A nanobody against ribosomal protein L29

The binder covers a largely helical surface of Streptomyces 50S ribosomal protein L29, where exposed hydrophobic side chains lie among acidic and basic ones. Nothing here is measured: all structures and effects on binding are computed.

Target sequence: MKILSLPMPSAIDSTEQDQEPTAAELNAIAAETPLIEAEVELLDVRIALMDRTPSELDKRRLRKALHRVLTARAALANRAVSGEAA

Starting nanobody sequence: QVQLQESGGGLVQPGGSLRLSCAASGSLSDFNAMGWYRQAPGKQRELVAAILSSGVARYADSVKGRFTISRDNAKNTVYLQMNSLKPEDTAVYYCTAFDFFTLEEYWGQGTQVTVSS

Predicted complex (target, then binder):
């Protein structure tokens, strides 16, 4: 039995699915969490630095936060390439 | 070589709504932050909202629940939907953009928002 690829109910309203998340859905959420956390930190660092002219130390802080985002993106992309959907 | 063009400011009554837009032209990379700051006369500029190209966003506490930032990455355009406006929201609103690859910061020339009865 194959399941037709319809617009996913989670794309409409994930809180209205009225069913438990699958293991694949839980794995996808867990895999994205490090990226989301790194992006939140990057934005917070950027906002903190907007109140002043950035020094060279400030630029290093920003590049470090950027590196963490890029590292998390690469990890997520590597999981997708290896067939680990979640 | 990035220029920011703001639009949507104006005069509105308390409780009203406005939508600001800011389009970036030029060589802004696709990994950037865009956002809005505001400055009222005699006050320091303050964050209103900021958003990454990924969609991660932050809001000042004073506008949370009333303002919504969004973006269209294909157009390099950021929007600020401002609802339930109050006289204390009166300020010049500046669009900003930051390119995470070049580490360059850009500012618009500002658009006036006035909330007055």
């Amino acid at each position: 039995m194959k399941i037709l690829s319809l617009p996913m109910p989670s794309a409409i309203d994930s809180t209205e699915q009225d069913q438990e998340p699958t293991a694949a859905e839980l794995n996808a959420i867990a895999a994205e969490t490090p990226l989301i956390e790194a992006e939140v930190e990057l934005l917070d660092v950027r906002i903190a630095l907007m109140d002043r002219t950035p020094s060279e130390l400030d630029k290093r802080r920003l590049r470090k936060a950027l590196h963490r985002v890029l590292t998390a993106r690469a990890a997520l992309a590597n999981r997708a390439v290896s067939g680990e959907a979640a | 070589q990035v220029q920011l063009q703001e639009s949507g400011g104006g005069l509105v009554q308390p409780g009203g709504s406005l939508r600001l837009s800011c389009a970036a032209s030029g060589s802004l990379s696709d990994f950037n932050a865009m956002g809005w700051y505001r400055q009222a006369p005699g006050k320091q500029r303050e964050l209103v909202a900021a958003i990454l190209s990924s969609g991660v966003a932050r809001y000042a506490d004073s506008v949370k629940g009333r303002f919504t930032i969004s973006r269209d990455n294909a157009k390099n355009t950021v929007y600020l939907q401002m609802n339930s406006l109050k006289p204390e929201d009166t300020a010049v609103y500046y669009c900003t953009a930051f390119d995470f690859f070049t580490l360059e910061e850009y500012w618009g020339q500002g658009t006036q928002v006035t909330v007055s009865s």

Numbering runs sequentially along each chain rather than following an antibody scheme. The nanobody's CDR2 loop lies against target E39, V40, L43, D44 and I47, its CDR1 and CDR3 loops reach the patch around L42, R46, L62 and L66, and its framework covers I47 and M50. Every replacement is made in the nanobody, on the working design, meaning the best so far, which is initially the starting sequence.

Problem: Is the V56N/E105F variant predicted to bind worse than the working design?

Solution: Yes, worse. In CDR2, V56 rests on target E39 and V40, while E105 in CDR3 forms a salt bridge with target R46. The variant has no reliable pose, but making the first site polar and the second uncharged plausibly undermines both.

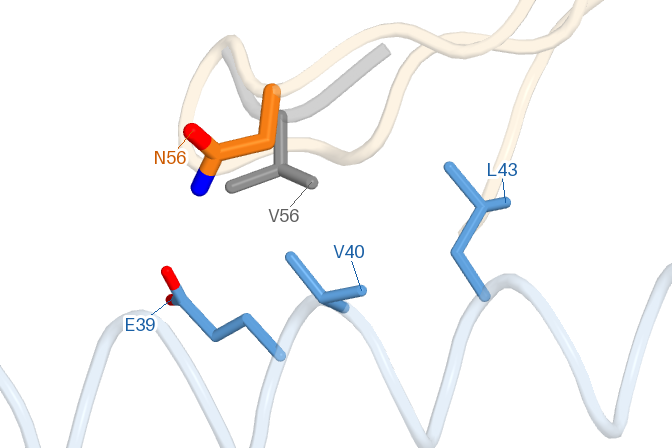
V56N, overlaid on the earlier pose near target E39, V40 and L43, with the old side chain gray, the new one orange and the target blue. In every panel, a dashed line is a polar contact in that particular model; the text follows the consensus of the predictions, so the two can differ.

Problem: Which better describes F100L/E105N in the predictions: a stronger binder or a weaker one?

Solution: A weaker one. In CDR3, leucine at 100 still meets target L42 but loses the phenylalanine's contact with L66, and N105 offers R46 a hydrogen bond in place of a salt bridge. Binder F31 also slips off target L42 and L70. Reduced hydrophobic cover and the lost charge may both contribute.

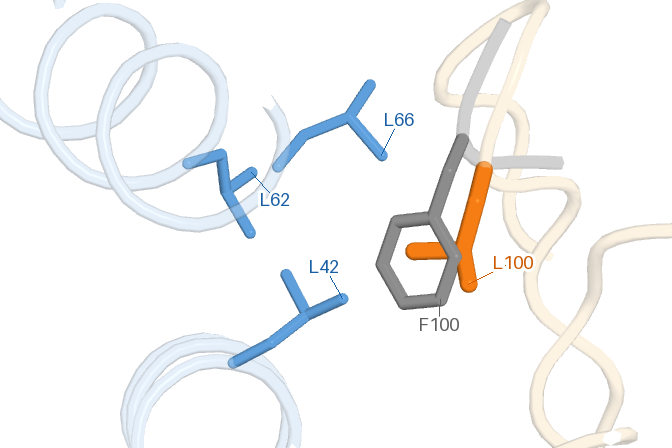
F100L beside target L42, L62 and L66.

Problem: Is A50W/L52S bad news for binding?

Solution: Yes, predicted binding suffers badly. These CDR2 positions sit against the target, A50 on I47 and L52 on E39 and L43. No trustworthy pose emerges. Tryptophan may crowd the alanine's space, while serine gives up leucine's hydrophobic surface.

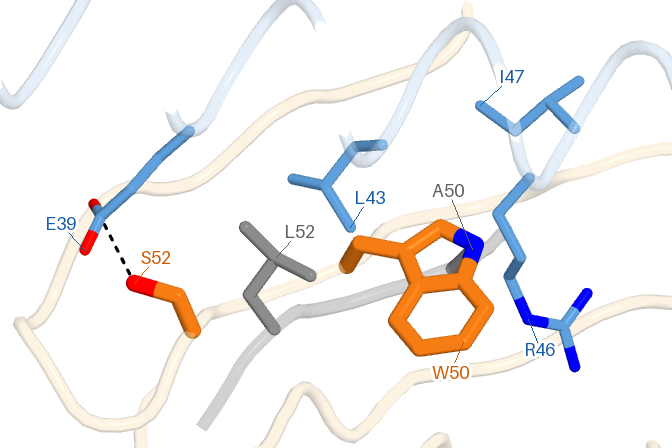
A50W/L52S beside target E39, L43, R46 and I47.

Problem: Is L52P/R58W expected to bind worse than the working design?

Solution: Yes, far worse, and its placement is uncertain. R58 in CDR2 lies along target L43 and I47 and pairs with D44, a salt bridge that tryptophan cannot make. Proline shortens the side chain at 52 and may distort the loop.

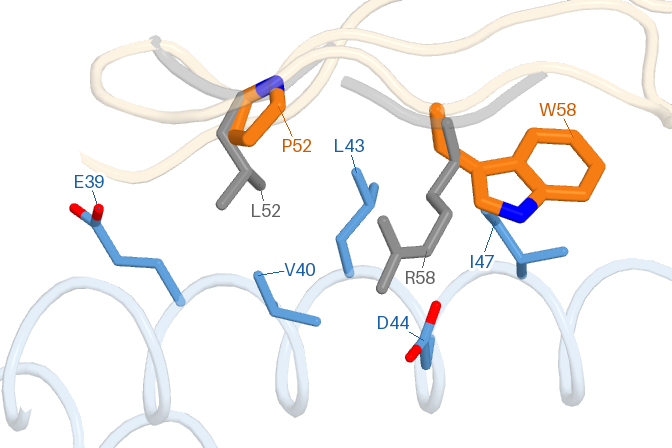
L52P/R58W, overlaid on the earlier pose near target E39, V40, L43, D44 and I47.

Problem: Is L52F/F100I modelled as a stronger binder or a weaker one?

Solution: A much weaker one, with no dependable pose. Both positions stay hydrophobic, so shape probably matters: a ring may fit poorly where L52 meets target E39 and L43, and isoleucine may not span target L42 and L66 as F100 does.

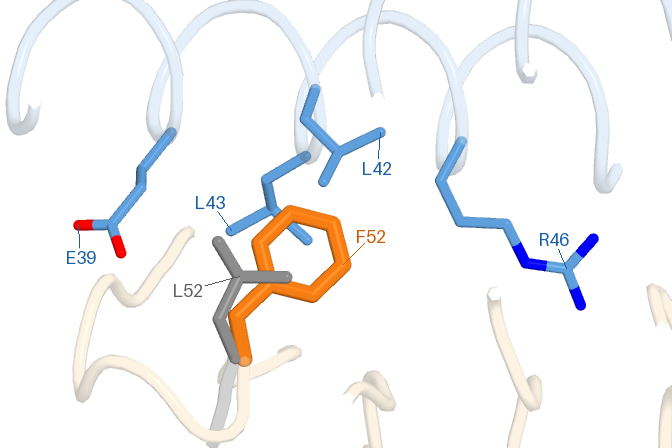
L52F, overlaid on the earlier pose near target E39, L42, L43 and R46.

Problem: Does R58Y/T96V spell trouble for binding?

Solution: Yes, predicted binding suffers. Tyrosine removes the charge facing target D44, and valine removes the hydroxyl of T96, a CDR3 residue touching target M50. Without a settled pose, the cause stays open.

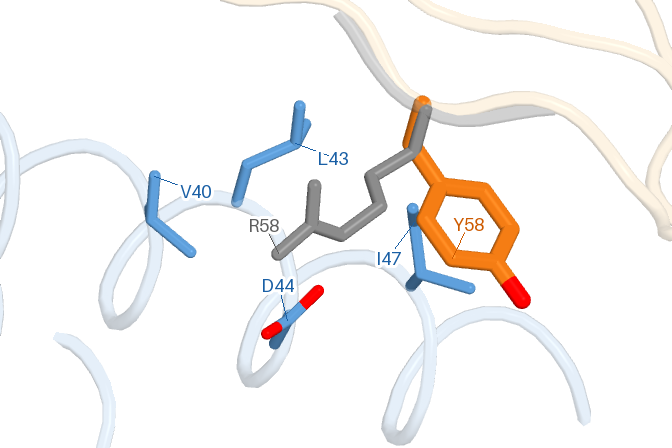
R58Y, overlaid on the earlier pose near target V40, L43, D44 and I47.

Problem: Does R58N/E105S come out worse at binding in the model?

Solution: Yes, worse, again without a credible pose. Short, neutral side chains replace the salt-bridge partners of target D44 and R46, and they also offer less surface for packing.

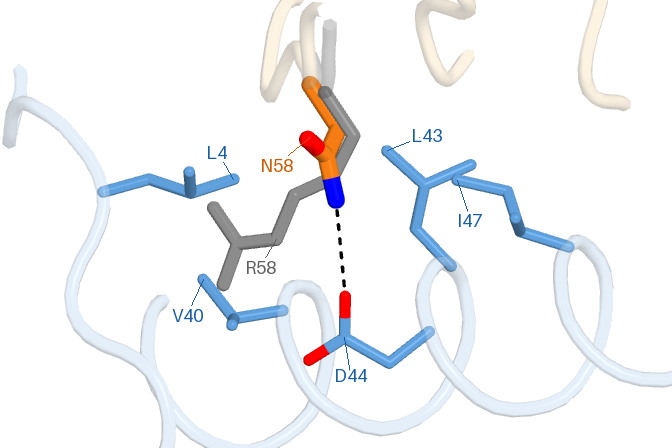
R58N beside target L4, V40, L43, D44 and I47.

Problem: Is A97E/F98D predicted to be a stronger binder or a weaker one?

Solution: Neither; it binds about equivalently. In CDR3, A97 only grazes target R46, and E97 finds no lasting partner. D98 loses the phenylalanine's contact with target L62 but adds a salt bridge to R46. Binder L103 and F101 pick up target L62 and L66 respectively, while binder F31 leaves L70. Gains and losses appear to cancel, and the starting sequence remains the working design.

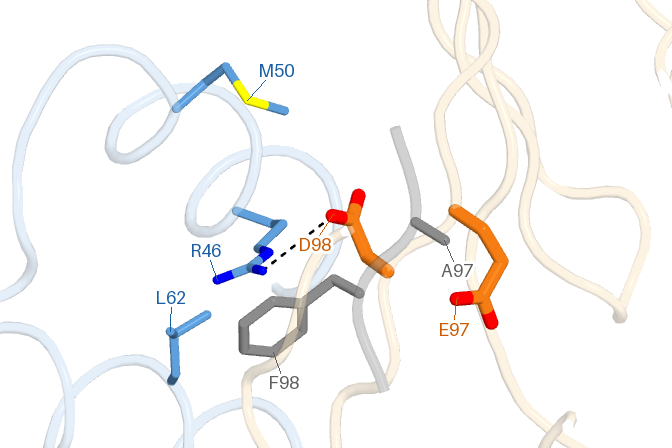
A97E/F98D beside target R46, M50 and L62.

Problem: Is F31I/R58H bad news for binding?

Solution: No, good news: predicted binding rises sharply, and this becomes the working design. In CDR1, F31 touches target L42, L66, V69 and L70, whereas I31 meets L66 and R73. H58 keeps target I47 but gives up L43 and the D44 salt bridge, and binder A50 leaves I47. Meanwhile binder D30 gains a salt bridge with target R73, and binder F100 and L103 reach L62. A smaller residue at 31 may let the loops settle better, though the replacements are not tested separately.

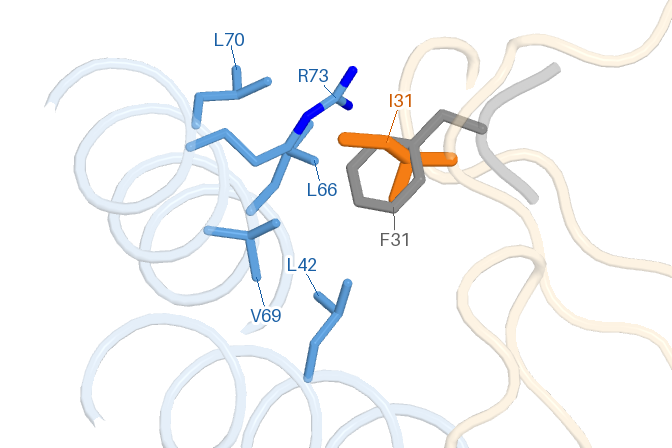
F31I beside target L42, L66, V69, L70 and R73.

Problem: Is V56F/A57M expected to bind worse than the new working design?

Solution: Yes, far worse, with no clear pose. V56 fits against target E39 and V40, and its neighbor A57 just brushes L43. Enlarging both may overfill this part of the CDR2 interface.

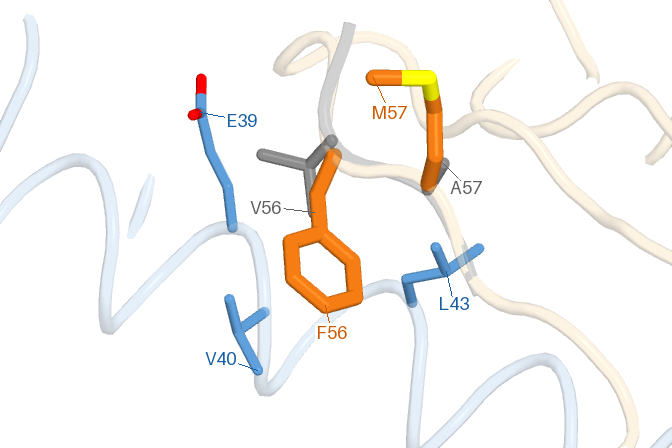
V56F/A57M, overlaid on the earlier pose near target E39, V40 and L43.

Problem: Which describes L52G/F101I in the model: a stronger binder or a weaker one?

Solution: A much weaker one, and it sits differently on the target. G52 leaves target E39 and L43 and only skims E32 and I36. In CDR3, F101 covers target L66 and L70, but I101 instead makes a backbone hydrogen bond to R73. Losing hydrophobic anchors in both loops probably releases the original pose.

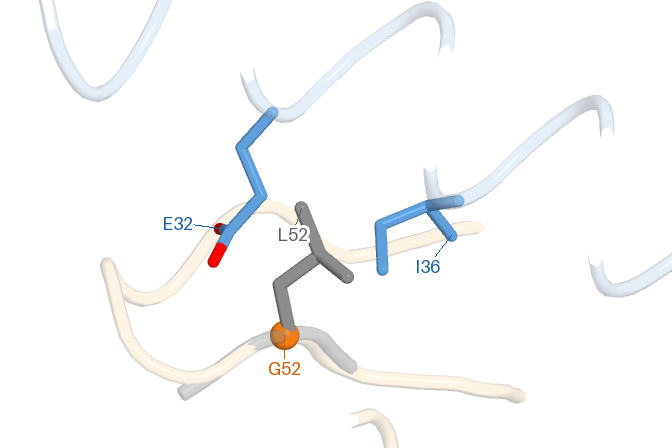
L52G, with the old binder overlaid on the new pose near target E32 and I36.

Problem: Does H58L/F100I spell trouble for binding?

Solution: Yes, predicted binding falls steeply, and no pose is convincing. F100 now nestles among target L42, R46, L62 and L66, a space that a smaller, branched side chain may fill poorly. Leucine in place of H58, against target I47, could also contribute.

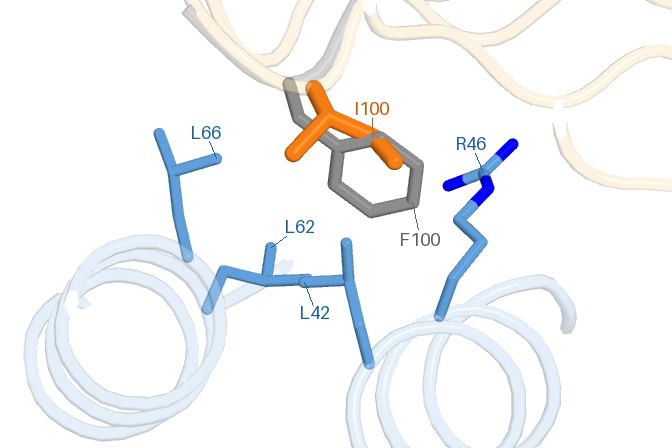
F100I, overlaid on the earlier pose near target L42, R46, L62 and L66.

Problem: Is V56D/F100N predicted to bind worse than the working design?

Solution: Yes, far worse. The pose is unresolved, but the chemistry looks unfavorable: aspartate would put a negative charge next to target E39, and asparagine would put a small polar group among the target leucines that F100 covers.

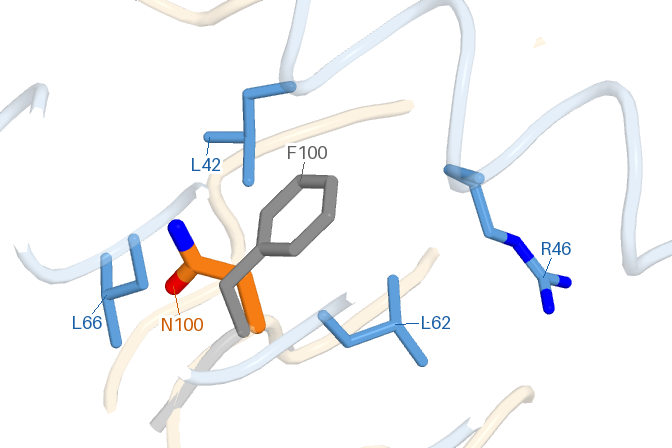
F100N, overlaid on the earlier pose near target L42, R46, L62 and L66.

Problem: Is L52P/F98W computed to be a stronger binder or a weaker one?

Solution: A much weaker one, lacking a reliable pose. Proline again removes the leucine that meets target E39 and L43, and tryptophan may be too large for F98's place against R46 and L62. Every variant that replaces L52 fares far worse, although each carries another replacement.

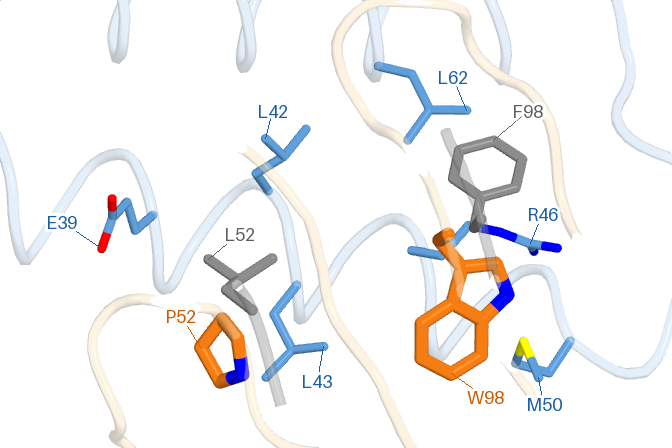
L52P/F98W beside target E39, L42, L43, R46, M50 and L62.

Problem: Is I31V/A33S bad news for binding?

Solution: No, good news: predicted binding rises, and this variant becomes the working design. V31 keeps target L66 and lets go of R73. Also in CDR1, S33 lightly touches target L43, as alanine does, and now grazes R46. These small shifts do not clearly explain the gain.

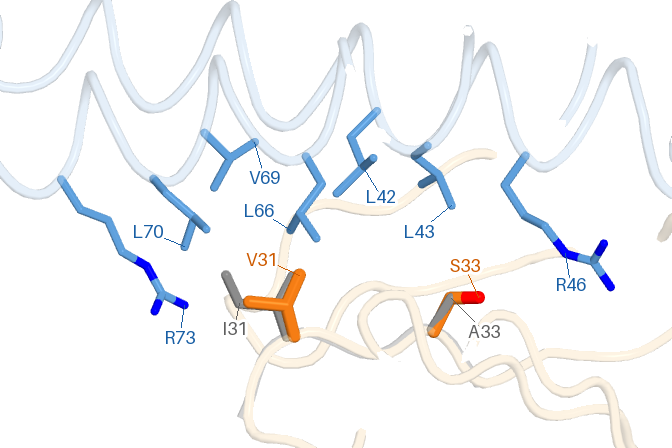
I31V/A33S beside target L42, L43, R46, L66, V69, L70 and R73.

Problem: Is F101G/L103Y expected to bind worse than this working design?

Solution: Yes, far worse. Glycine abandons F101's hold on target L66 and L70. L103 lies against target K59, L62 and R63, but tyrosine retains only L62. CDR3 thus covers less of this helix, which likely accounts for the drop.

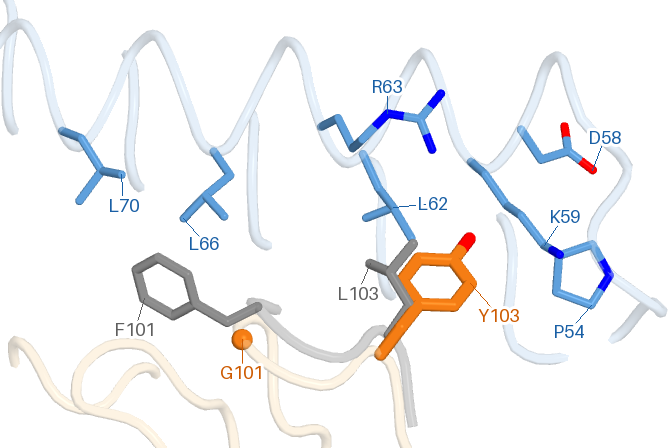
F101G/L103Y beside target P54, D58, K59, L62, R63, L66 and L70.

Problem: Is S33T/H58R modelled as a stronger binder or a weaker one?

Solution: Neither; binding is comparable, so the working design stays. T33 skims target L43 and R46 much as serine does. Arginine keeps the contacts H58 now has with target L43 and I47 and restores the D44 salt bridge, while framework W107 loses target M50. That bridge appears optional, hinting that the earlier large gain owes more to position 31.

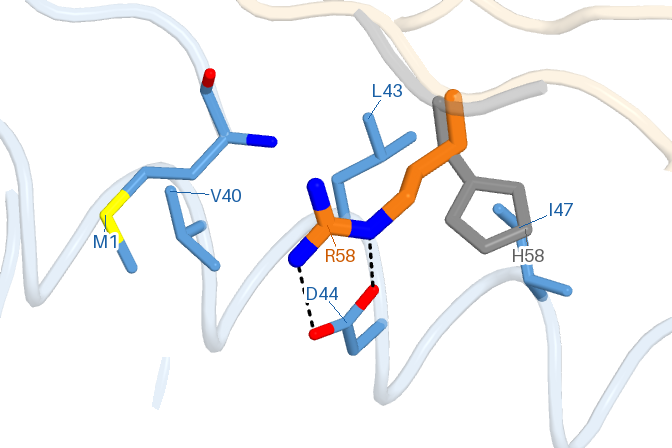
H58R beside target M1, V40, L43, D44 and I47.

The best design overall is F31V/A33S/R58H, predicted to bind far better than the start, with a confidently modelled interface.

Final sequence: QVQLQESGGGLVQPGGSLRLSCAASGSLSDVNSMGWYRQAPGKQRELVAAILSSGVAHYADSVKGRFTISRDNAKNTVYLQMNSLKPEDTAVYYCTAFDFFTLEEYWGQGTQVTVSS

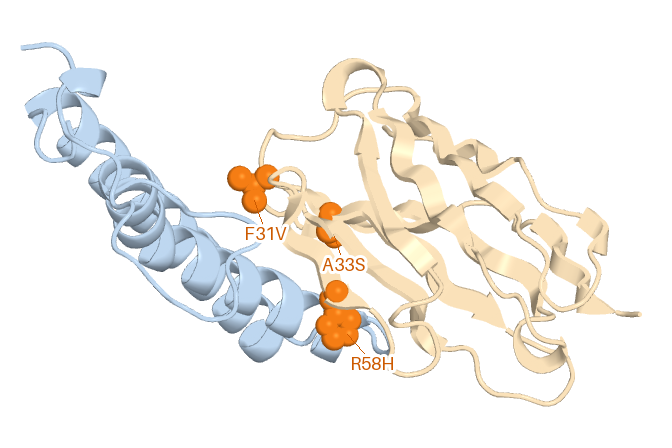
The final complex, with the target pale blue, the binder pale orange and side chains that differ from the start as orange spheres.

Because the replacements come in pairs, preferences at single positions are inferences. The predictions favor a binder that covers the target's leucines with well-fitted hydrophobic side chains: F100 among L42, L62 and L66, F101 on L66 and L70, and L103 at L62. In CDR2 they favor L52 and V56 against target E39, V40 and L43, with S54 hydrogen-bonding to E39. Framework Y37, L47 and W107 cover target I47 and M50.

They also favor a compact aliphatic residue at binder position 31, and acidic partners for the target's arginines, E105 for R46 and D30 for R73. Position 58 accepts histidine or arginine, 33 accepts serine or threonine, and 98 can apparently trade phenylalanine for an aspartate that pairs with R46. The predictions argue against added bulk at 50, 56 and 57, polar residues at 56, replacing L52, shrinking F100 or F101, and removing the charge at 105.